The target is the transcriptional coactivator p15 (PC4) C-terminal domain-containing protein from Planctomycetales.

Target sequence: MTSSRKPDAKTASVPNNQPIETFRLRGVSASVFENQTDDDRPFYKVSLVRTYKDGDQFKTTSTFSRDDLPIVAHLAHQAWESILECEQEQRSSTNGD

Starting minibinder sequence: MSDEEEFLEAFDAAAAEADANGGSNIESFVAAVVAFALAYYDDVVEENGDLDAALRFMRRMKDRASRYGPSISRGATRVLDRLIREVERERS

Modelled complex:
């Protein structure tokens, strides 16, 4: 259920603030964002976030401890594979008319 | 204070910070909203299978988003609507 795709993110030159996919494990999430170049070609960015509790308040951070790093590596790999799939679909769509 | 209310306070703190910055870091804020939504979802669904509690929490974050500027409110609402649809599909 974590692998859903945003089908209509086509707006040129305006950064997309909607992730197209999010992977998560044990309080760490990787959100994939799709943006557009000046030439209307997509490019992707990933936000890695850890949720933690500081006193009685939940917070997020983009810093990780040693023991978080295997989880980060796993999620980064999932995000990378997802992006490769998106890029391959873009090449097929451009060619297939 | 319940975990739900602690997460709602975390949402408010993140939204207020992003709003004070004029939405200049909107992707970071949206990632935090997703992180809060999924952390609470995992807490209530993995433990009890309580999809209704996850939906209630996501809808409560949506309701609070209207307190903030338009880019913050729209960013949170759009991602939460998508997450809500995914959970509603899971429930069926």
């Amino acid at each position: 259920m974590t692998s859903s795709r945003k089908p209509d993110a086509k707006t040129a030159s305006v950064p997309n603030n909607q992730p197209i996919e999010t992977f998560r494990l044990r309080g760490v999430s990787a959100s994939v964002f799709e943006n557009q170049t000046d030439d209307d070609r997509p490019f992707y960015k990933v936000s890695l976030v850890r949720t933690y509790k500081d006193g009685d308040q939940f917070k997020t951070t983009s810093t990780f401890s040693r023991d978080d790093l295997p989880i980060v590596a796993h999620l980064a790999h999932q995000a990378w594979e997802s992006i490769l799939e998106c890029e391959q679909e873009q090449r097929s769509s451009t060619n297939g008319d | 204070m319940s975990d739900e209310e602690e997460f709602l306070e975390a949402f408010d703190a993140a939204a207020a910070e992003a709003d004070a910055n004029g939405g200049s870091n909107i992707e970071s804020f949206v990632a935090a909203v997703v992180a809060f939504a999924l952390a609470y979802y995992d807490d209530v669904v993995e433990e009890n299978g309580d999809l209704d509690a996850a939906l209630r929490f996501m809808r409560r974050m949506k309701d609070r988003a209207s307190r903030y500027g338009p880019s913050i409110s729209r960013g949170a609402t759009r991602v939460l609507d998508r997450l809500i649809r995914e959970v509603e599909r899971e429930r069926s």

All structures and effects on binding are computed rather than measured, and may be mistaken.

## Variant 1: Y41K

Binder Y41, on helix 2, grazes target R24. Predicted affinity after Y41K is lower than that of the reference (the best design so far, here the starting one). The variant cannot be placed reliably on the target. Lysine may put an unwelcome positive charge beside R24, and the mutation is dropped.

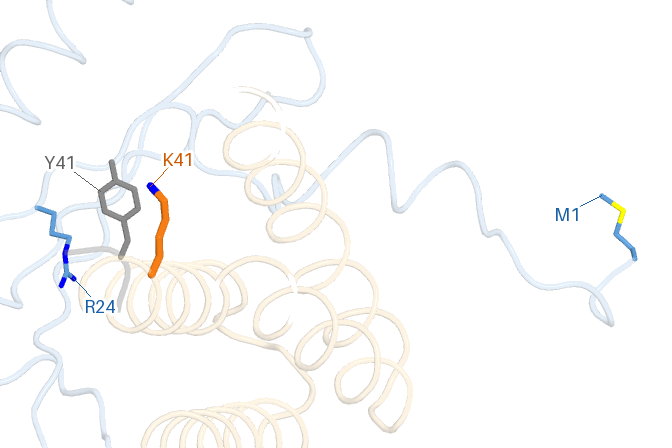
Y41K near target M1 and R24, with the old side chain in gray, the new one in orange and target residues in blue. Each close-up shows one of several predicted models, with close polar atoms joined by dashes; the discussion ignores those that don't recur across predictions.

## Variant 2: V79M

Binder V79, on helix 4, rests against target P19. With V79M, the result is a looser predicted binder than the reference. Its position on the target is uncertain, but methionine may be too long for a spot that accommodates compact valine. V79 stays.

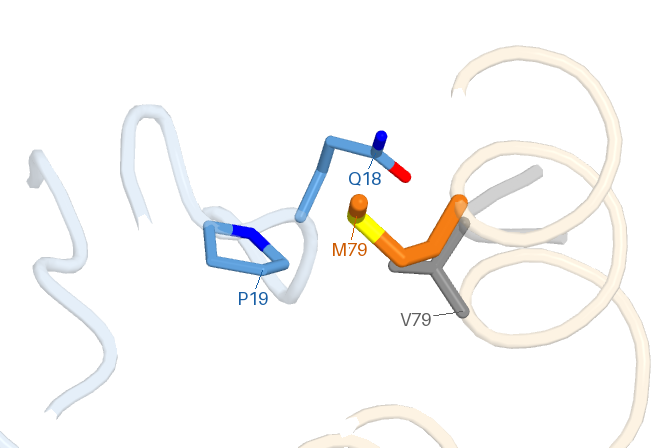
V79M overlaid on the reference pose, with target Q18 and P19.

## Variant 3: E27Q/L38F

On binder helix 2, E27 touches target F33, hydrogen-bonds to N35 and forms a salt bridge with K45, while binder L38 lies against target R24. In the E27Q/L38F variant, the binder's predicted hold on the target is much stronger, and this becomes the reference.

Q27 gives up the salt bridge but keeps F33 and N35, and now contacts target N16, hydrogen-bonding to its backbone. F38 spreads across target T22, R24 and S29, while binder F36 loses target K59. Glutamine can donate a hydrogen bond where glutamate cannot, and phenylalanine offers a broader face than leucine. Either or both could explain the gain.

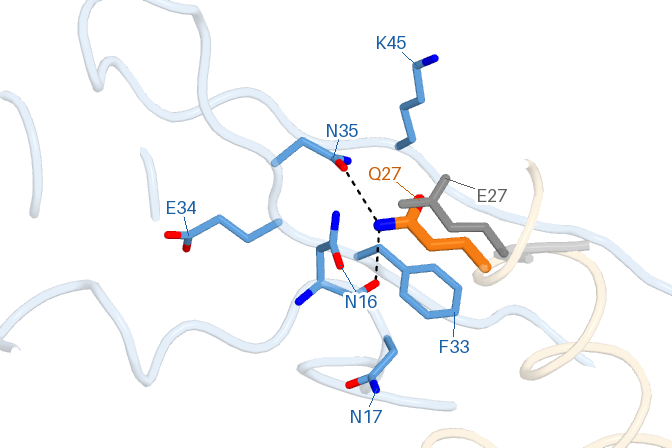
E27Q among target N16, F33, N35 and K45.

## Variant 4: F7L/F36L

Binder F7, on helix 1, contacts target F58, and binder F36, on helix 2, contacts target T60. The binder with F7L/F36L should bind less avidly than the reference. Both leucines keep those partners, though binder F38 loses target S29. Smaller side chains may cover the surface less fully, but their effects cannot be separated here. The pair is dropped.

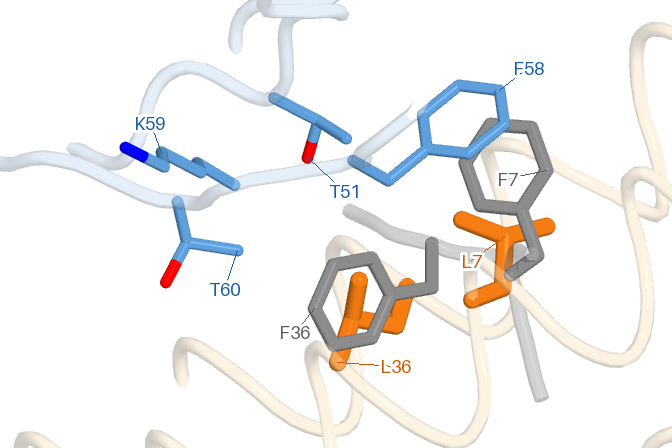
F7L and F36L with target T51, F58, K59 and T60.

## Variant 5: V34T

Binder V34, in the middle of helix 2, sits against target T22. Modelling V34T gives impaired binding, so valine stays. T34 still meets T22, but binder A35 loses target V49 and binder F38 loses target S29. Threonine has nearly the shape of valine, so the likely cost is partly burying a hydroxyl in place of a methyl group.

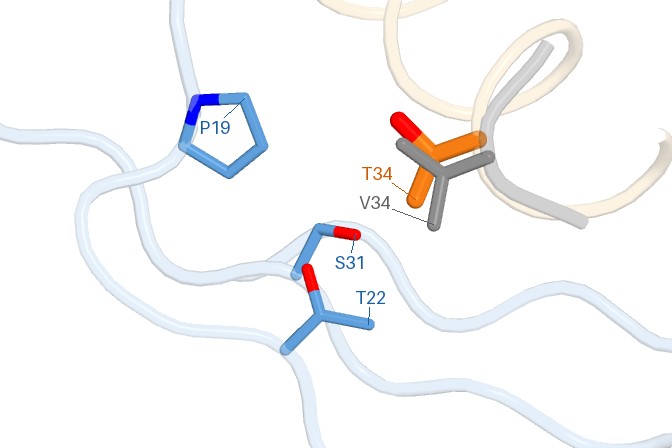
V34T beside target P19, T22 and S31.

## Variant 6: A31F/F36Q

Binder A31, on helix 2, lightly touches the target strands at S31, F33, S47 and V49, and binder F36 leans on target T60. Carrying A31F/F36Q, the modelled complex appears far less stable than the reference, and no dependable binding arrangement emerges. A ring at position 31 may crowd the strands, and glutamine at 36 may weaken nonpolar packing. Neither is kept.

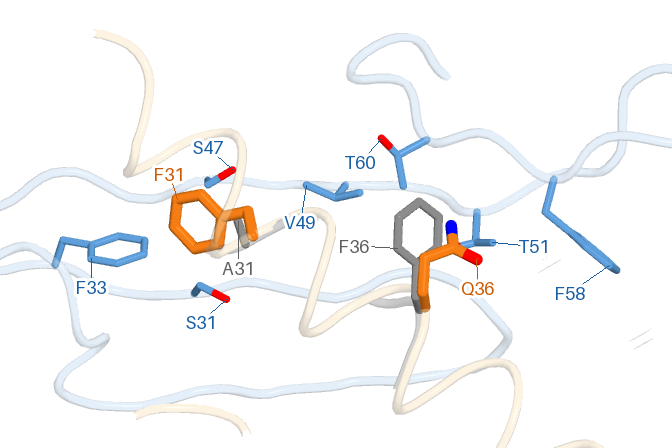
A31F/F36Q superimposed on the reference pose, with target S31, F33, S47, V49 and T60.

## Variant 7: A32S

Binder A32, on helix 2, only just reaches target T60. Predicted affinity after A32S is essentially unchanged, and the reference stands. Serine hydrogen-bonds to T60, and binder F36 and R82 pick up target K59 and Q18 respectively, while binder F38 loses target S29. The new bond may only repay the cost of taking water away from the hydroxyl.

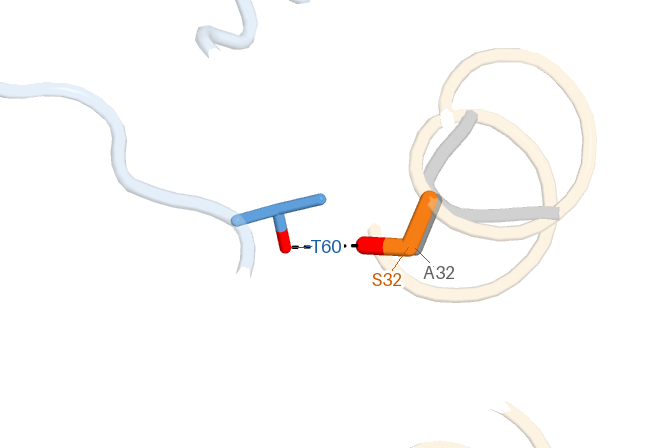
A32S next to target T60.

## Variant 8: F7L/S92Q

Binder F7 lies against target F58, whereas S92, at the binder's C terminus, has no lasting target contact. F7L/S92Q yields a binder predicted to be looser than the reference, and is dropped. L7 still touches F58, and Q92 remains uninvolved. Since variant 4 shares F7L and also falls behind, losing the aromatic ring next to F58 is the likelier cause.

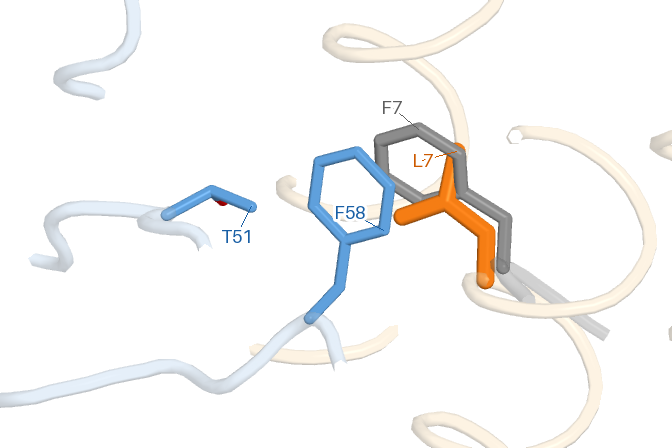
F7L with target T51 and F58.

## Variant 9: E6I

Binder E6, on helix 1, forms a salt bridge with target K53, touches F58 and sits near the like-charged D56. In the E6I variant, the computed hold on the target is much weaker, so E6 stays. I6 contacts target Q57 and F58 but not K53, and binder F38 loses target S29. A short, beta-branched side chain may be unable to reach K53, leaving nothing there to replace the salt bridge.

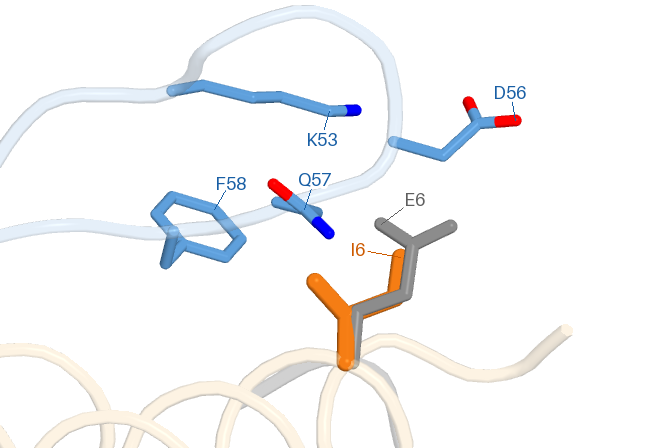
E6I among target K53, D56, Q57 and F58.

## Variant 10: E6H/G75L

Binder E6 pairs with target K53 and touches F58, while binder G75, on helix 4, brushes target N17. The binder with E6H/G75L is expected to bind far less avidly than the reference. Its placement is too uncertain to assign contacts. Histidine may fit poorly against K53, or leucine may crowd a spot where glycine allows a close approach. Both are discarded.

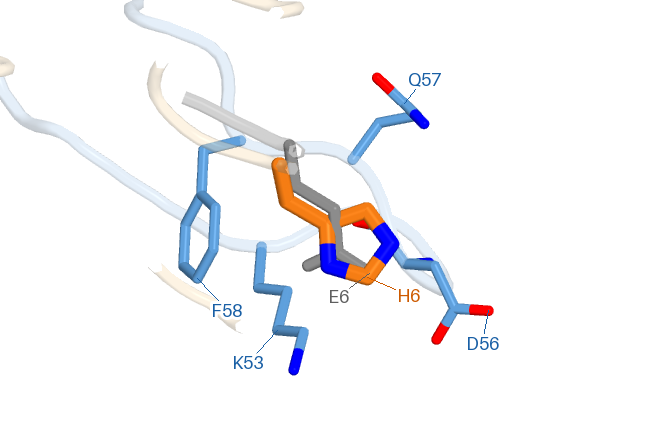
E6H with target K53, D56, Q57 and F58.

## Variant 11: R78Q

Binder R78, on helix 4, skims a target loop at P15, N17 and Q18. The prediction for R78Q is improved binding, making it the new reference. Q78 settles against target Q18. A shorter, neutral side chain probably lies along this uncharged stretch more readily than arginine, whose charged tip prefers water.

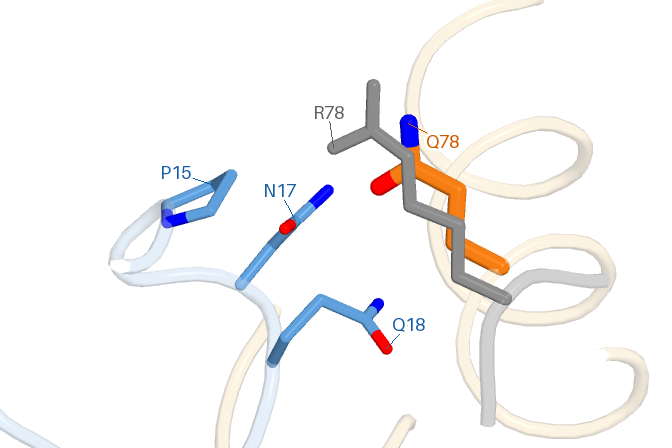
R78Q beside target P15, N17 and Q18.

## Variant 12: Q27S/S71G

Binder Q27 hydrogen-bonds to target N35 and the N16 backbone and touches F33. Binder S71, on helix 4, has no consistent partner on the target. Carrying Q27S/S71G, the computed complex appears much less stable than the reference, and the pair is dropped.

S27 keeps F33 but loses both hydrogen bonds, G71 grazes target N17, and binder Y41 loses target R24. Serine is probably too short to bridge N16 and N35, although glycine may also destabilize helix 4.

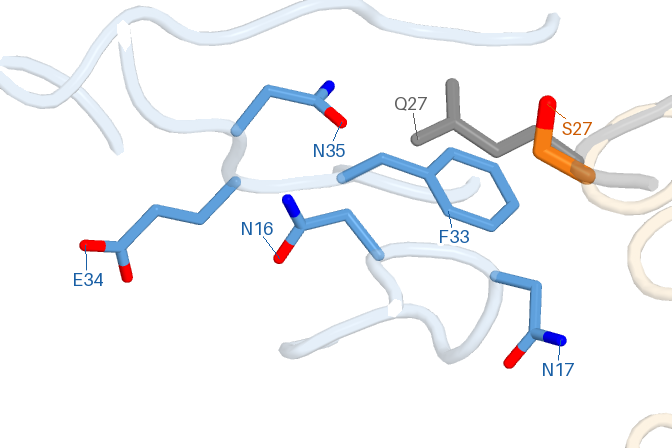
Q27S with target N16, F33 and N35.

## Variant 13: Q27F/E86D

Binder Q27 links target N16, F33 and N35, while binder E86, on helix 4, makes no persistent target contact. Predicted affinity after Q27F/E86D is sharply reduced, and neither mutation is kept. There is no trustworthy bound structure to inspect. Phenylalanine cannot make glutamine's hydrogen bonds, which points to position 27, though aspartate's poor helix-forming tendency could contribute.

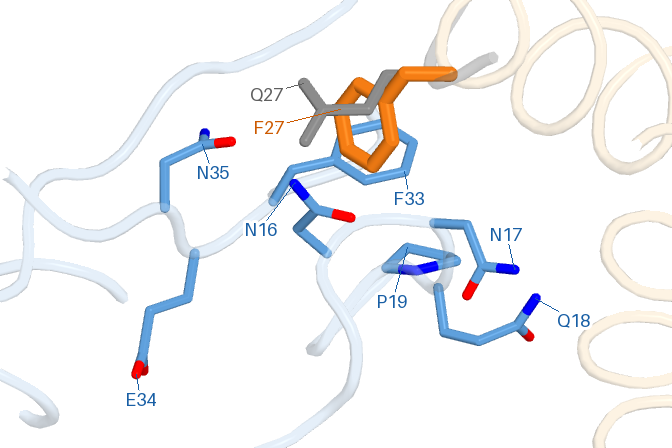
Q27F laid over the reference pose, with target N16, F33 and N35.

## Variant 14: A31L

In the current reference, binder A31 sits against target F33. A31L produces a far looser predicted binder, so alanine stays. Leucine reaches target F33, S47 and V49, and binder F36 gains target F58. However, binder Q27 loses its hydrogen bond to target N35, and binder V30 and A35 lose target F33 and V49 respectively. The added bulk seems to wedge helix 2 away from the strands, gaining contacts at its neighbours' expense.

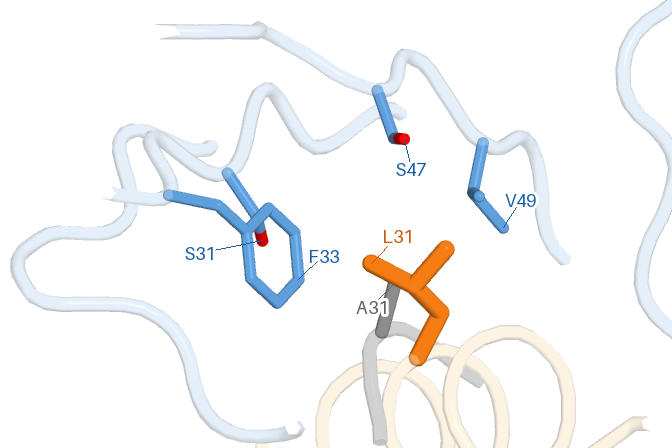
A31L facing target S31, F33, S47 and V49.

## Variant 15: F7I/A32K

Binder F7 contacts target T51 and F58, and binder A32 brushes target T60. In the F7I/A32K variant, the modelled hold on the target is weaker, and the reference stands. I7 keeps F58 but loses T51, K32 still only brushes T60, and binder E6 gains contact with target D56. The result fits a preference for a ring at position 7, though lysine may share the blame.

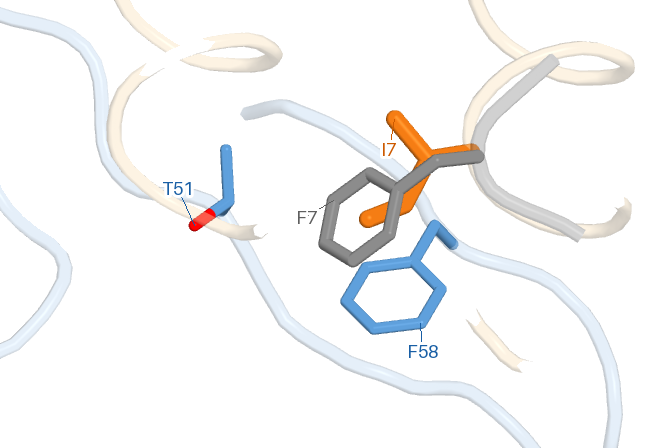
F7I beside target T51 and F58.

## Variant 16: D42L

Binder D42, on helix 2, lies against target R24 and forms a salt bridge with it. The binder with D42L is predicted to bind much less avidly than the reference, and has no well-defined position on the target. Leucine cannot pair with arginine's charge, which suggests that the salt bridge anchors this end of the helix. D42 stays.

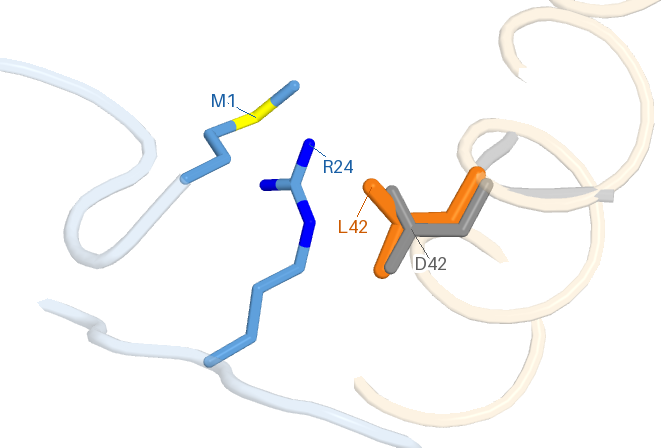
D42L overlaid on the reference pose, with target M1 and R24.

## Variant 17: E6M/Q78M

Binder E6 pairs with target K53, touches F58 and lies near the negative D56, while binder Q78 rests on target Q18. Modelling E6M/Q78M gives improved binding, and both mutations enter the reference.

M6 lies along target K53, D56 and F58, and M78 covers target P15 as well as Q18. Target M1 also gains contacts with binder F38 and V87, and its backbone hydrogen-bonds to binder Y41. Long, flexible M6 may make up for the salt bridge by packing against K53 without repelling D56, and M78 may suit the nonpolar proline ring. Neither mutation can be credited alone.

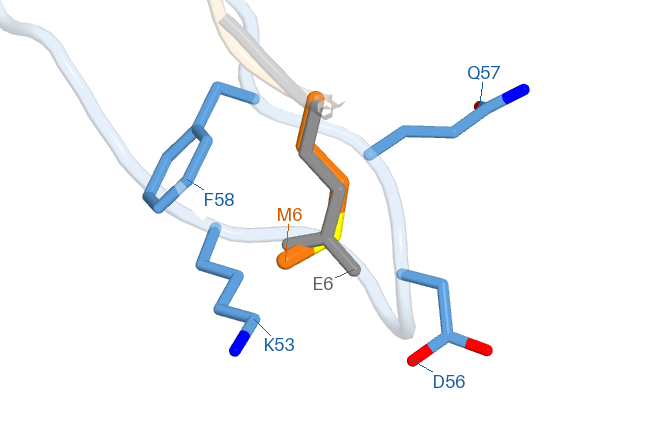
E6M among target K53, D56, Q57 and F58.

## Variant 18: A32Q/F36L

Binder A32 grazes target T60, which binder F36 contacts more fully. Carrying A32Q/F36L, the predicted complex appears more stable than the reference, and both mutations are kept.

Q32 touches target V49 and T60 and hydrogen-bonds to T60, and L36 retains T60. Binder D3 and F7 lose target F58 and T51 respectively, and binder E90 loses a hydrogen bond to the target M1 backbone. Serine at 32 also bonds to T60 without a predicted benefit, so glutamine's reach to V49 may be what matters, though F36L could contribute too.

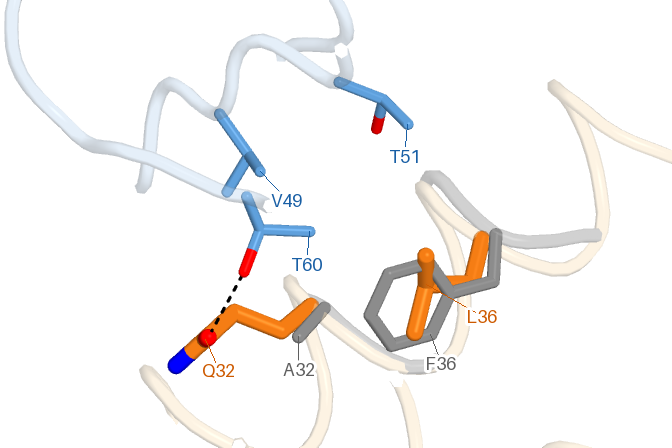
A32Q and F36L with target V49, T51 and T60.

## The resulting design

Variant 18 is the best design overall. It differs from the start by E6M/E27Q/A32Q/F36L/L38F/R78M, and is predicted to bind far better, with a confidently modelled interface.

Final sequence: MSDEEMFLEAFDAAAAEADANGGSNIQSFVAQVVALAFAYYDDVVEENGDLDAALRFMRRMKDRASRYGPSISRGATMVLDRLIREVERERS

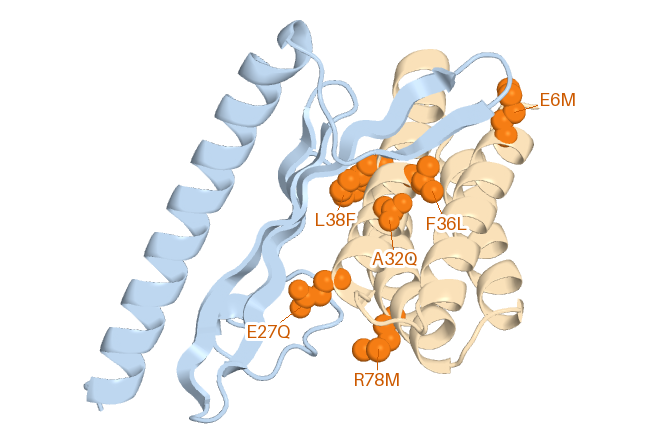
The whole final complex, with the target in pale blue, the binder in pale orange and side chains that differ from the start as orange spheres.

## What the target wants

The predictions favor a binder whose helix 2 lies close against the target's strands. They prefer glutamine at binder position 27 to bridge target N16 and N35, a small residue at 31 against target F33, nonpolar valine at 34 against target T22, and an acid at 42 to pair with target R24. Nearby, the favored designs carry aromatic rings at binder positions 38 and 41. Binder Q32 and L36 are favored as a pair, covering target V49 and T60.

On the flanks, the predictions favor phenylalanine at binder position 7 against target F58, and a long, unbranched side chain at 6 that reaches target K53. Along the target loop from P15 to P19, they favor a neutral residue at binder position 78 and compact valine at 79. The gains with Q27, F38, M6 and M78 also come from paired mutations, so their individual shares are uncertain.

The predictions argue against bulk at binder position 31, removing the charge at 42, isoleucine at 6, threonine at 34, lysine at 41 and methionine at 79, and probably against giving up the hydrogen bonds at 27 or the ring at 7.